Student: What is the target, and where is its site?

Tutor: It is bS6, a protein of the small ribosomal subunit in Bacillota. The site is mostly a sheet face, with hydrophobic side chains bordered by charged ones. Every structure and outcome here is computed, with nothing measured in a lab.

Student: The target sequence is: MNKYEGVFILFPNLEEEVRNAELDKLKKIIADYEGTVENVDEWGQKRLAYEIKKTKEGYYTIINFTAKPEVVKELERVCGINEKMLRHMIIRDEK

The starting 64-residue minibinder is: GIVNIEINGKKFRFPANEDEEGIAELLEAAKSSSPEDQKEAIRTLRKAGVSRAEVRAAMIELLQ

Co-folded model of the target and the binder:
């Protein structure tokens, strides 16, 4: 089990229900691999430094979780094909 | 600890806790690099002892 921090940026102006469903998918993947979500910090809608995929804003969520390394591979895969995801980055918290 | 990494052919070696310019130059180089290079840059900072708050800020800077 390793500790991870993920930053996930969704498109702005998603309906709250739609946004929550996308975030719940990520949490479910963690739980399915017997991981634990330690913290979810929704920073909310923020202006980007420059335009990404024709949008100037994104919805920022930070998730701290403990899981096996294979969870990161699956999260990366799911985020990479998710059309509602602007950006993501998952880093092992080595301390 | 010491940051020791190569991004886009440029080598970076600096003490993470005393070299804000080194961190800034590394992140600037990583912005024009692959997602894998960006993750390695962030991982290198964390491994070298950069605080969680600063690592998170660096991640966000790269994602913008």

Is the K39H/R56H variant predicted to bind more strongly than this starting reference?

Tutor: No, it appears to bind far more weakly. The binder's Lys39 and Arg56 form salt bridges with target Glu76 and Glu5, respectively, and rest against the sheet. With histidines, no reliable pose emerges. Being shorter and mostly neutral, they probably cannot replace those bridges.

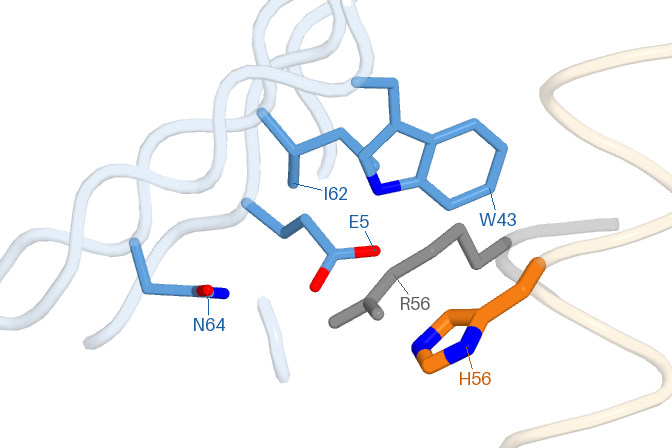
R56H overlaid on the reference pose near target Glu5, Trp43 and Ile62, with the old side chain gray, the new orange and the target's residues blue. Dashes in these pictures mark polar contacts in a single prediction; the text follows the consensus of the predictions, so the two can differ.

Student: Would Q64P bind less well than the reference?

Tutor: Yes, less well, by prediction. The binder's terminal Gln64 touches target Ala49 and makes a backbone hydrogen bond to Tyr50. Proline restricts the backbone and lacks an amide hydrogen, which might matter, but this design's placement is uncertain.

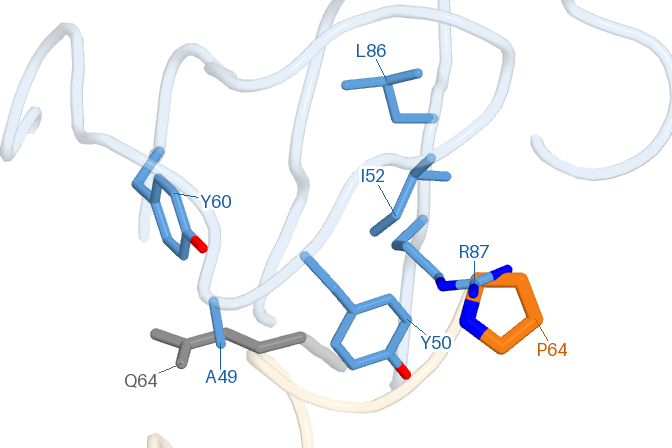
Q64P overlaid on the reference pose near target Ala49 and Tyr50.

Student: Does K39R/M59L/L62V weaken or strengthen binding?

Tutor: It greatly weakens predicted binding. Binder Met59 lies against target Val7, Met89 and Ile91, and the binder's Lys39 and Leu62 also touch Met89. The swaps preserve chemical character yet leave no dependable pose, suggesting that shape matters here.

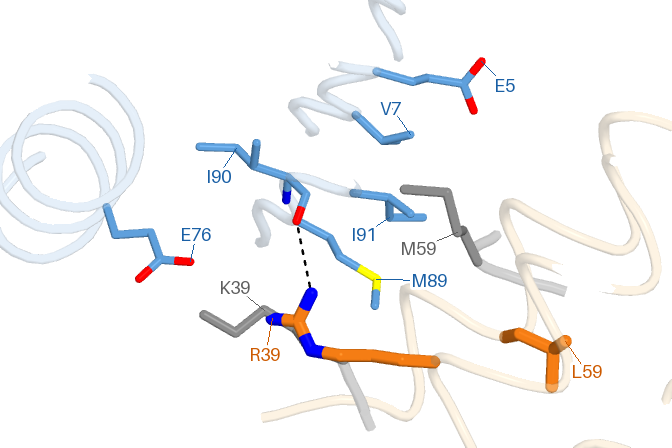
K39R/M59L near target Val7, Glu76, Met89 and Ile91.

Student: Would you expect R56E/M59Q to loosen the binder's hold?

Tutor: Yes, the modelled hold loosens sharply, with no clear docking. Glutamate would face target Glu5 with a like charge, and glutamine would put a polar group on the hydrophobic patch. Either could be responsible.

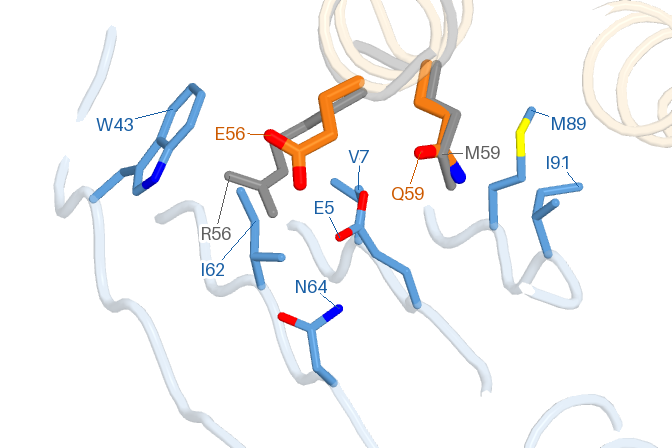
R56E/M59Q overlaid on the reference pose near target Glu5, Val7 and Met89.

Student: Does Q38F/I60L hurt binding?

Tutor: Yes, it is predicted to hurt badly. Binder Gln38 only grazes target Met89, while binder Ile60 leans on target Trp43. The new design has no trustworthy placement, and I cannot separate phenylalanine's bulk from leucine's different branching.

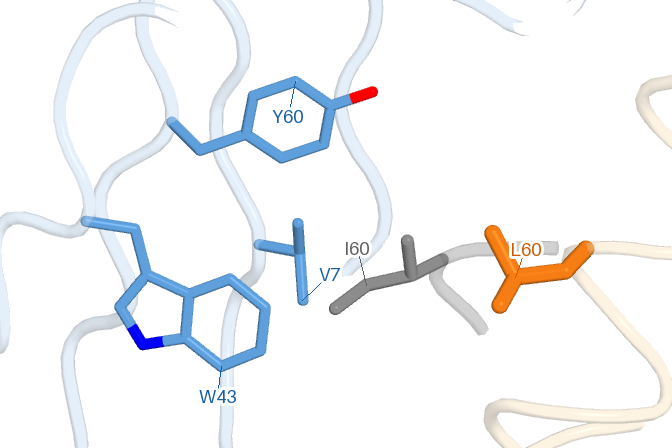
I60L overlaid on the reference pose near target Val7, Trp43 and Tyr60.

Student: In which direction does I42F/R56W push binding?

Tutor: Steeply downward in the predictions, leaving the pose unresolved. Binder Ile42 sits against target Ile91, where phenylalanine may be too large. Tryptophan also cannot reproduce Arg56's salt bridge to target Glu5.

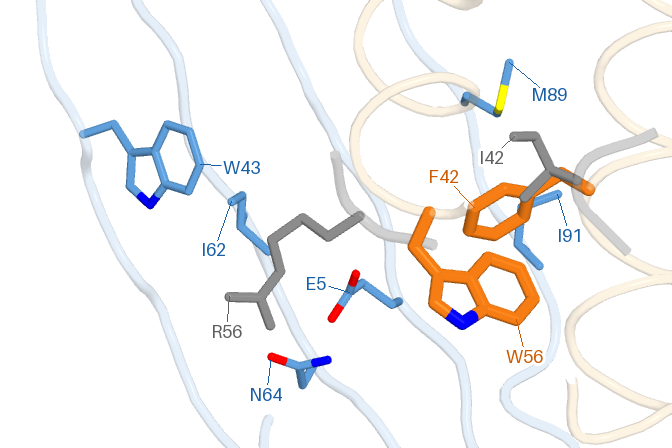
I42F/R56W overlaid on the reference pose near target Glu5, Trp43 and Ile91.

Student: Is I42V/R52K predicted to bind more strongly?

Tutor: Yes, it appears stronger, and becomes the reference. The binder's smaller Val42 still touches target Ile91. Its Lys52 keeps the salt bridge to target Asp93 and adds packing there, while its Met59 gains contact with target Glu5. Trimming these side chains may let the helices settle better, though neither swap is tested alone.

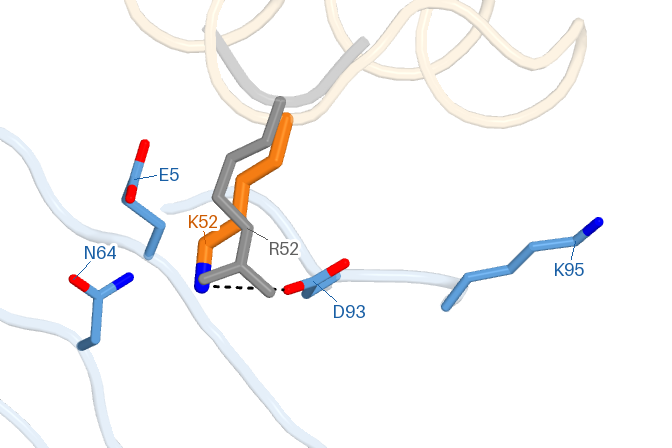
R52K near target Glu5, Asp93 and Lys95.

Student: Would R46E bind less well than this new reference?

Tutor: Yes, it is expected to bind far less well. Binder Arg46 pairs with target Asp93 and touches Glu94. Glutamate yields no reliable pose, plausibly because this acidic loop repels it.

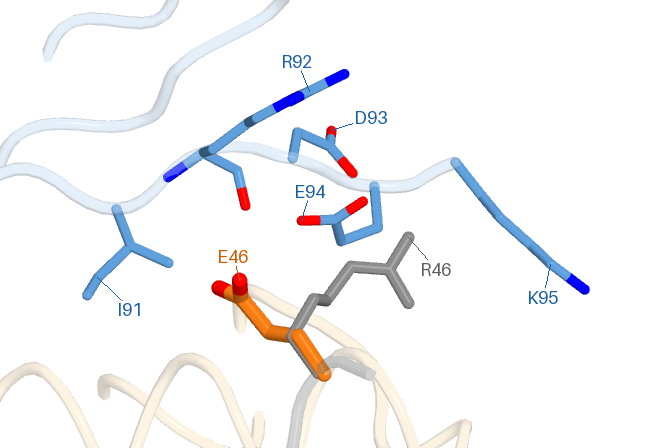
R46E overlaid on the reference pose near target Asp93 and Glu94.

Student: Does N8L/R46S/K47R weaken or strengthen binding?

Tutor: It weakens computed binding severely, and the docking becomes uncertain. The binder's Arg46 and Lys47 both touch target Glu94, whereas its Asn8 has no lasting target contact. Changing both neighbours may disturb the fit against that loop, but no single swap can be blamed.

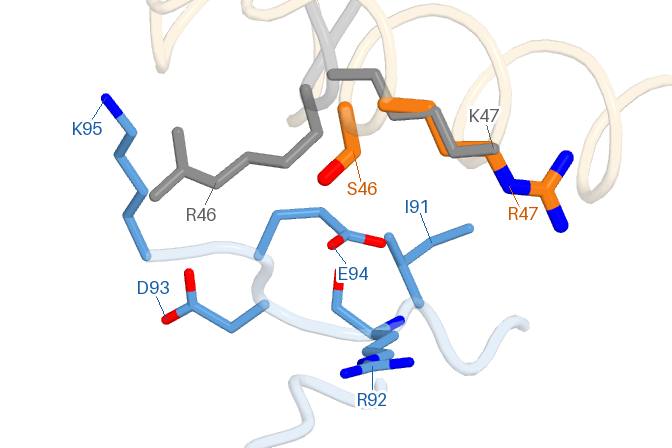
R46S/K47R overlaid on the reference pose near target Arg92, Asp93 and Glu94.

Student: Would you expect P15D/S33A/E61K to loosen the hold?

Tutor: No, it tightens the predicted hold, so all three swaps join the reference. They lie in the binder's second strand, a loop and the third helix, respectively. None steadily touches the target before or after, so the contacts do not explain the gain.

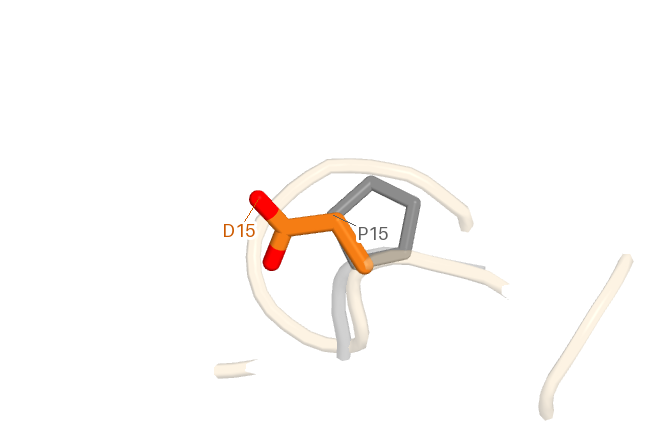
P15D, with no target residue close enough to draw.

Student: Does M59Y/L63I hurt binding?

Tutor: Yes, modelled binding suffers greatly. The binder's Met59 and Leu63, on its third helix, cover the patch around target Val7 and Met89, and Leu63 makes a backbone hydrogen bond to target Arg87. No convincing pose remains. A rigid ring or a branch nearer the backbone may fit this surface poorly.

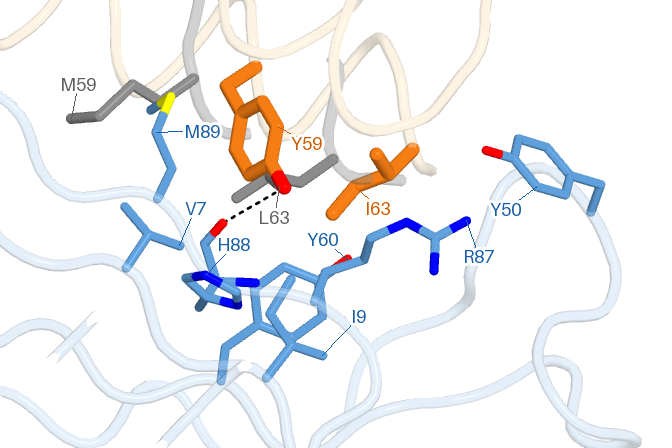
M59Y/L63I near target Val7, Ile9, Arg87 and Met89.

Student: In which direction does R43M/R46Y/R56P push binding?

Tutor: Far downward, by prediction, with no settled placement. These binder arginines pair with target Glu94, Asp93 and Glu5, respectively. The swaps remove those charges, and proline may also distort the third helix.

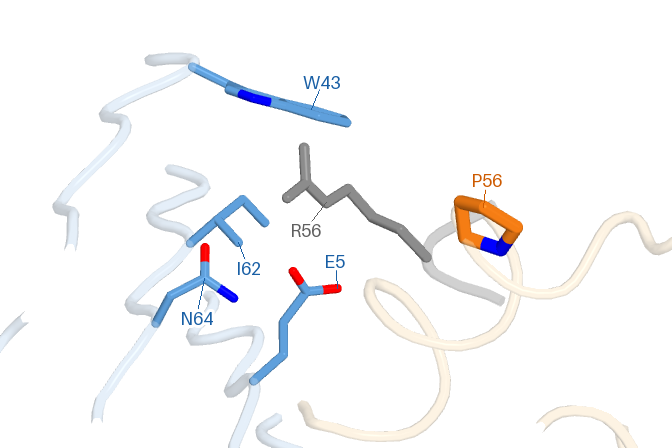
R56P overlaid on the reference pose near target Glu5, Trp43 and Ile62.

Student: Is R46S alone predicted to bind more strongly?

Tutor: Yes, it appears to, and it is carried forward. Binder Ser46 gives up arginine's contacts with target Asp93 and Lys95 for a hydrogen bond to the backbone of target Arg92. Binder Arg43 no longer sits near that like-charged Arg92, and binder Val42 gains target Met89, although binder Lys39 loses its packing on the sheet. A small polar residue may let the second helix seat better. The earlier loss involving this swap therefore probably reflects its companions or the different background.

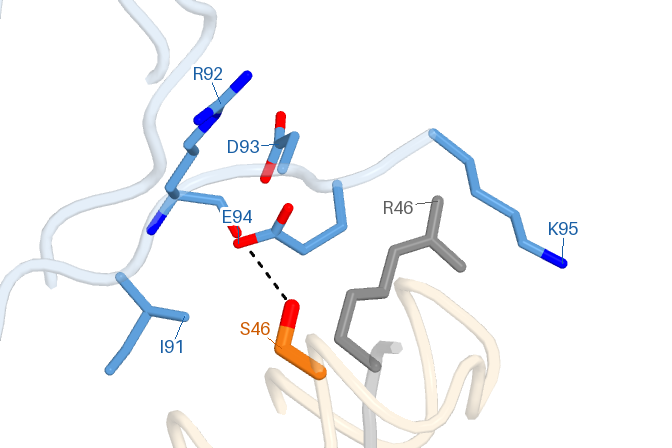
R46S near target Arg92, Asp93 and Lys95.

Student: Would K39V/V55M bind less well than that reference?

Tutor: Yes, far less well in the predictions. Binder Val39 touches target Ile91 but forfeits the bridge to Glu76. Binder Met55 keeps contact with Ile91 and adds target Glu5, while binder Val42 loses target Met89. The missing bridge is a plausible cause, though the swaps are not separated.

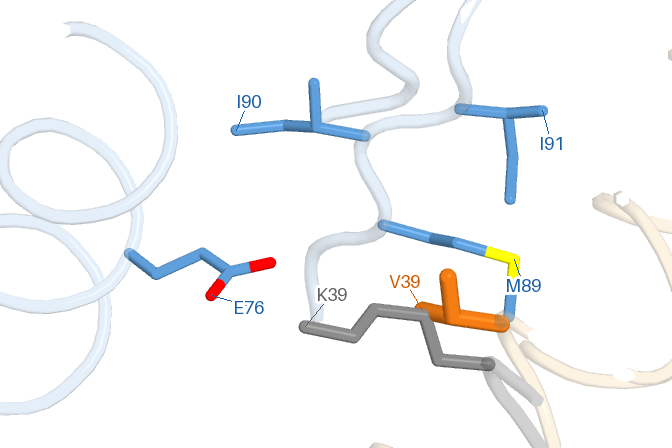
K39V near target Glu76, Met89 and Ile91.

Student: Does V42I/M59I weaken or strengthen binding?

Tutor: It weakens predicted binding. Binder Ile42 keeps valine's partners, and binder Ile59 retains the hydrophobic patch but no longer reaches target Glu5. Despite some packing gained elsewhere, binder Lys52 also loses its packing against target Asp93. Methionine's longer, flexible chain may suit this spot better.

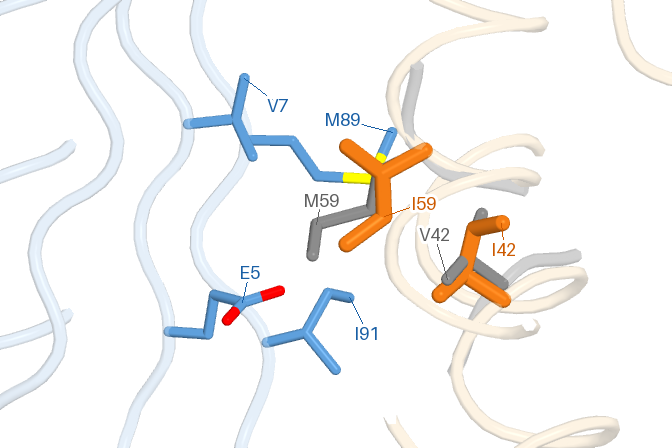
V42I/M59I near target Glu5, Val7, Met89 and Ile91.

Student: Would you expect S46R/K52R to loosen the hold?

Tutor: Yes, the computed hold loosens. Both arginines form salt bridges with target Asp93, but serine's hydrogen bond disappears and binder Arg43 again approaches target Arg92. The binder's Val42 and Met59 also lose target Met89 and Glu5, respectively. An extra salt bridge apparently does not make up for the altered fit.

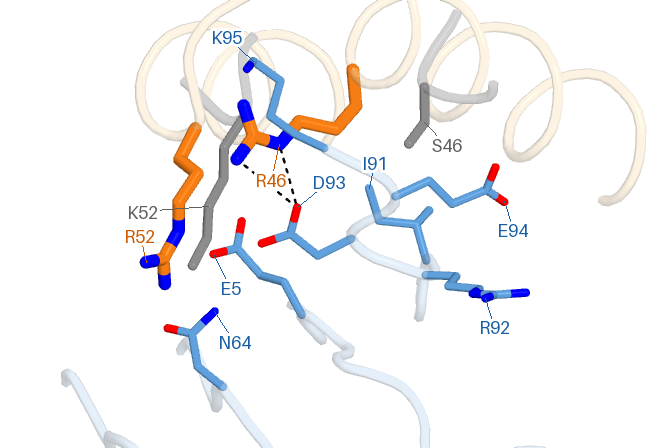
S46R/K52R near target Glu5, Arg92 and Asp93.

Student: Which design comes out best overall?

Tutor: The one carrying P15D/S33A/I42V/R46S/R52K/E61K. It is predicted to bind far better than the start, with a confidently modelled interface. Its sequence is: GIVNIEINGKKFRFDANEDEEGIAELLEAAKSASPEDQKEAVRTLSKAGVSKAEVRAAMIKLLQ

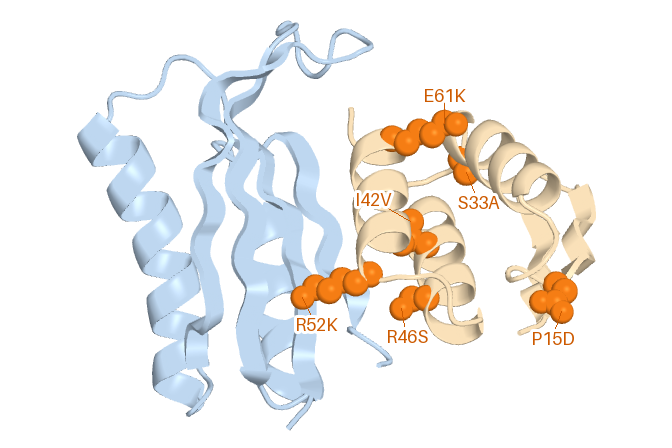
The final complex, with the target pale blue, the binder pale orange and side chains that differ from the start as orange spheres.

Student: So what does this target want from a binder?

Tutor: The predictions favor two helices laying nonaromatic hydrophobic side chains across the sheet. The binder's Val42, Val55, Met59, Ile60 and Leu63 together cover target Val7, Trp43, Met89 and Ile91. Around them, positive charges are favored: binder Lys39, Lys52 and Arg56 pair with target Glu76, Asp93 and Glu5, respectively. Binder position 46 does best with a small serine that bonds to the target's backbone, while binder Gln38 and the backbone at 62 and 63 hydrogen-bond to target Arg87.

The predictions disfavor glutamate at binder position 46 and proline at 64. Designs with aromatic rings at 42, 56 or 59, other replacements for Met59, or no positive charge at 39 or 56 also fare poorly, though those lessons rest on combined swaps.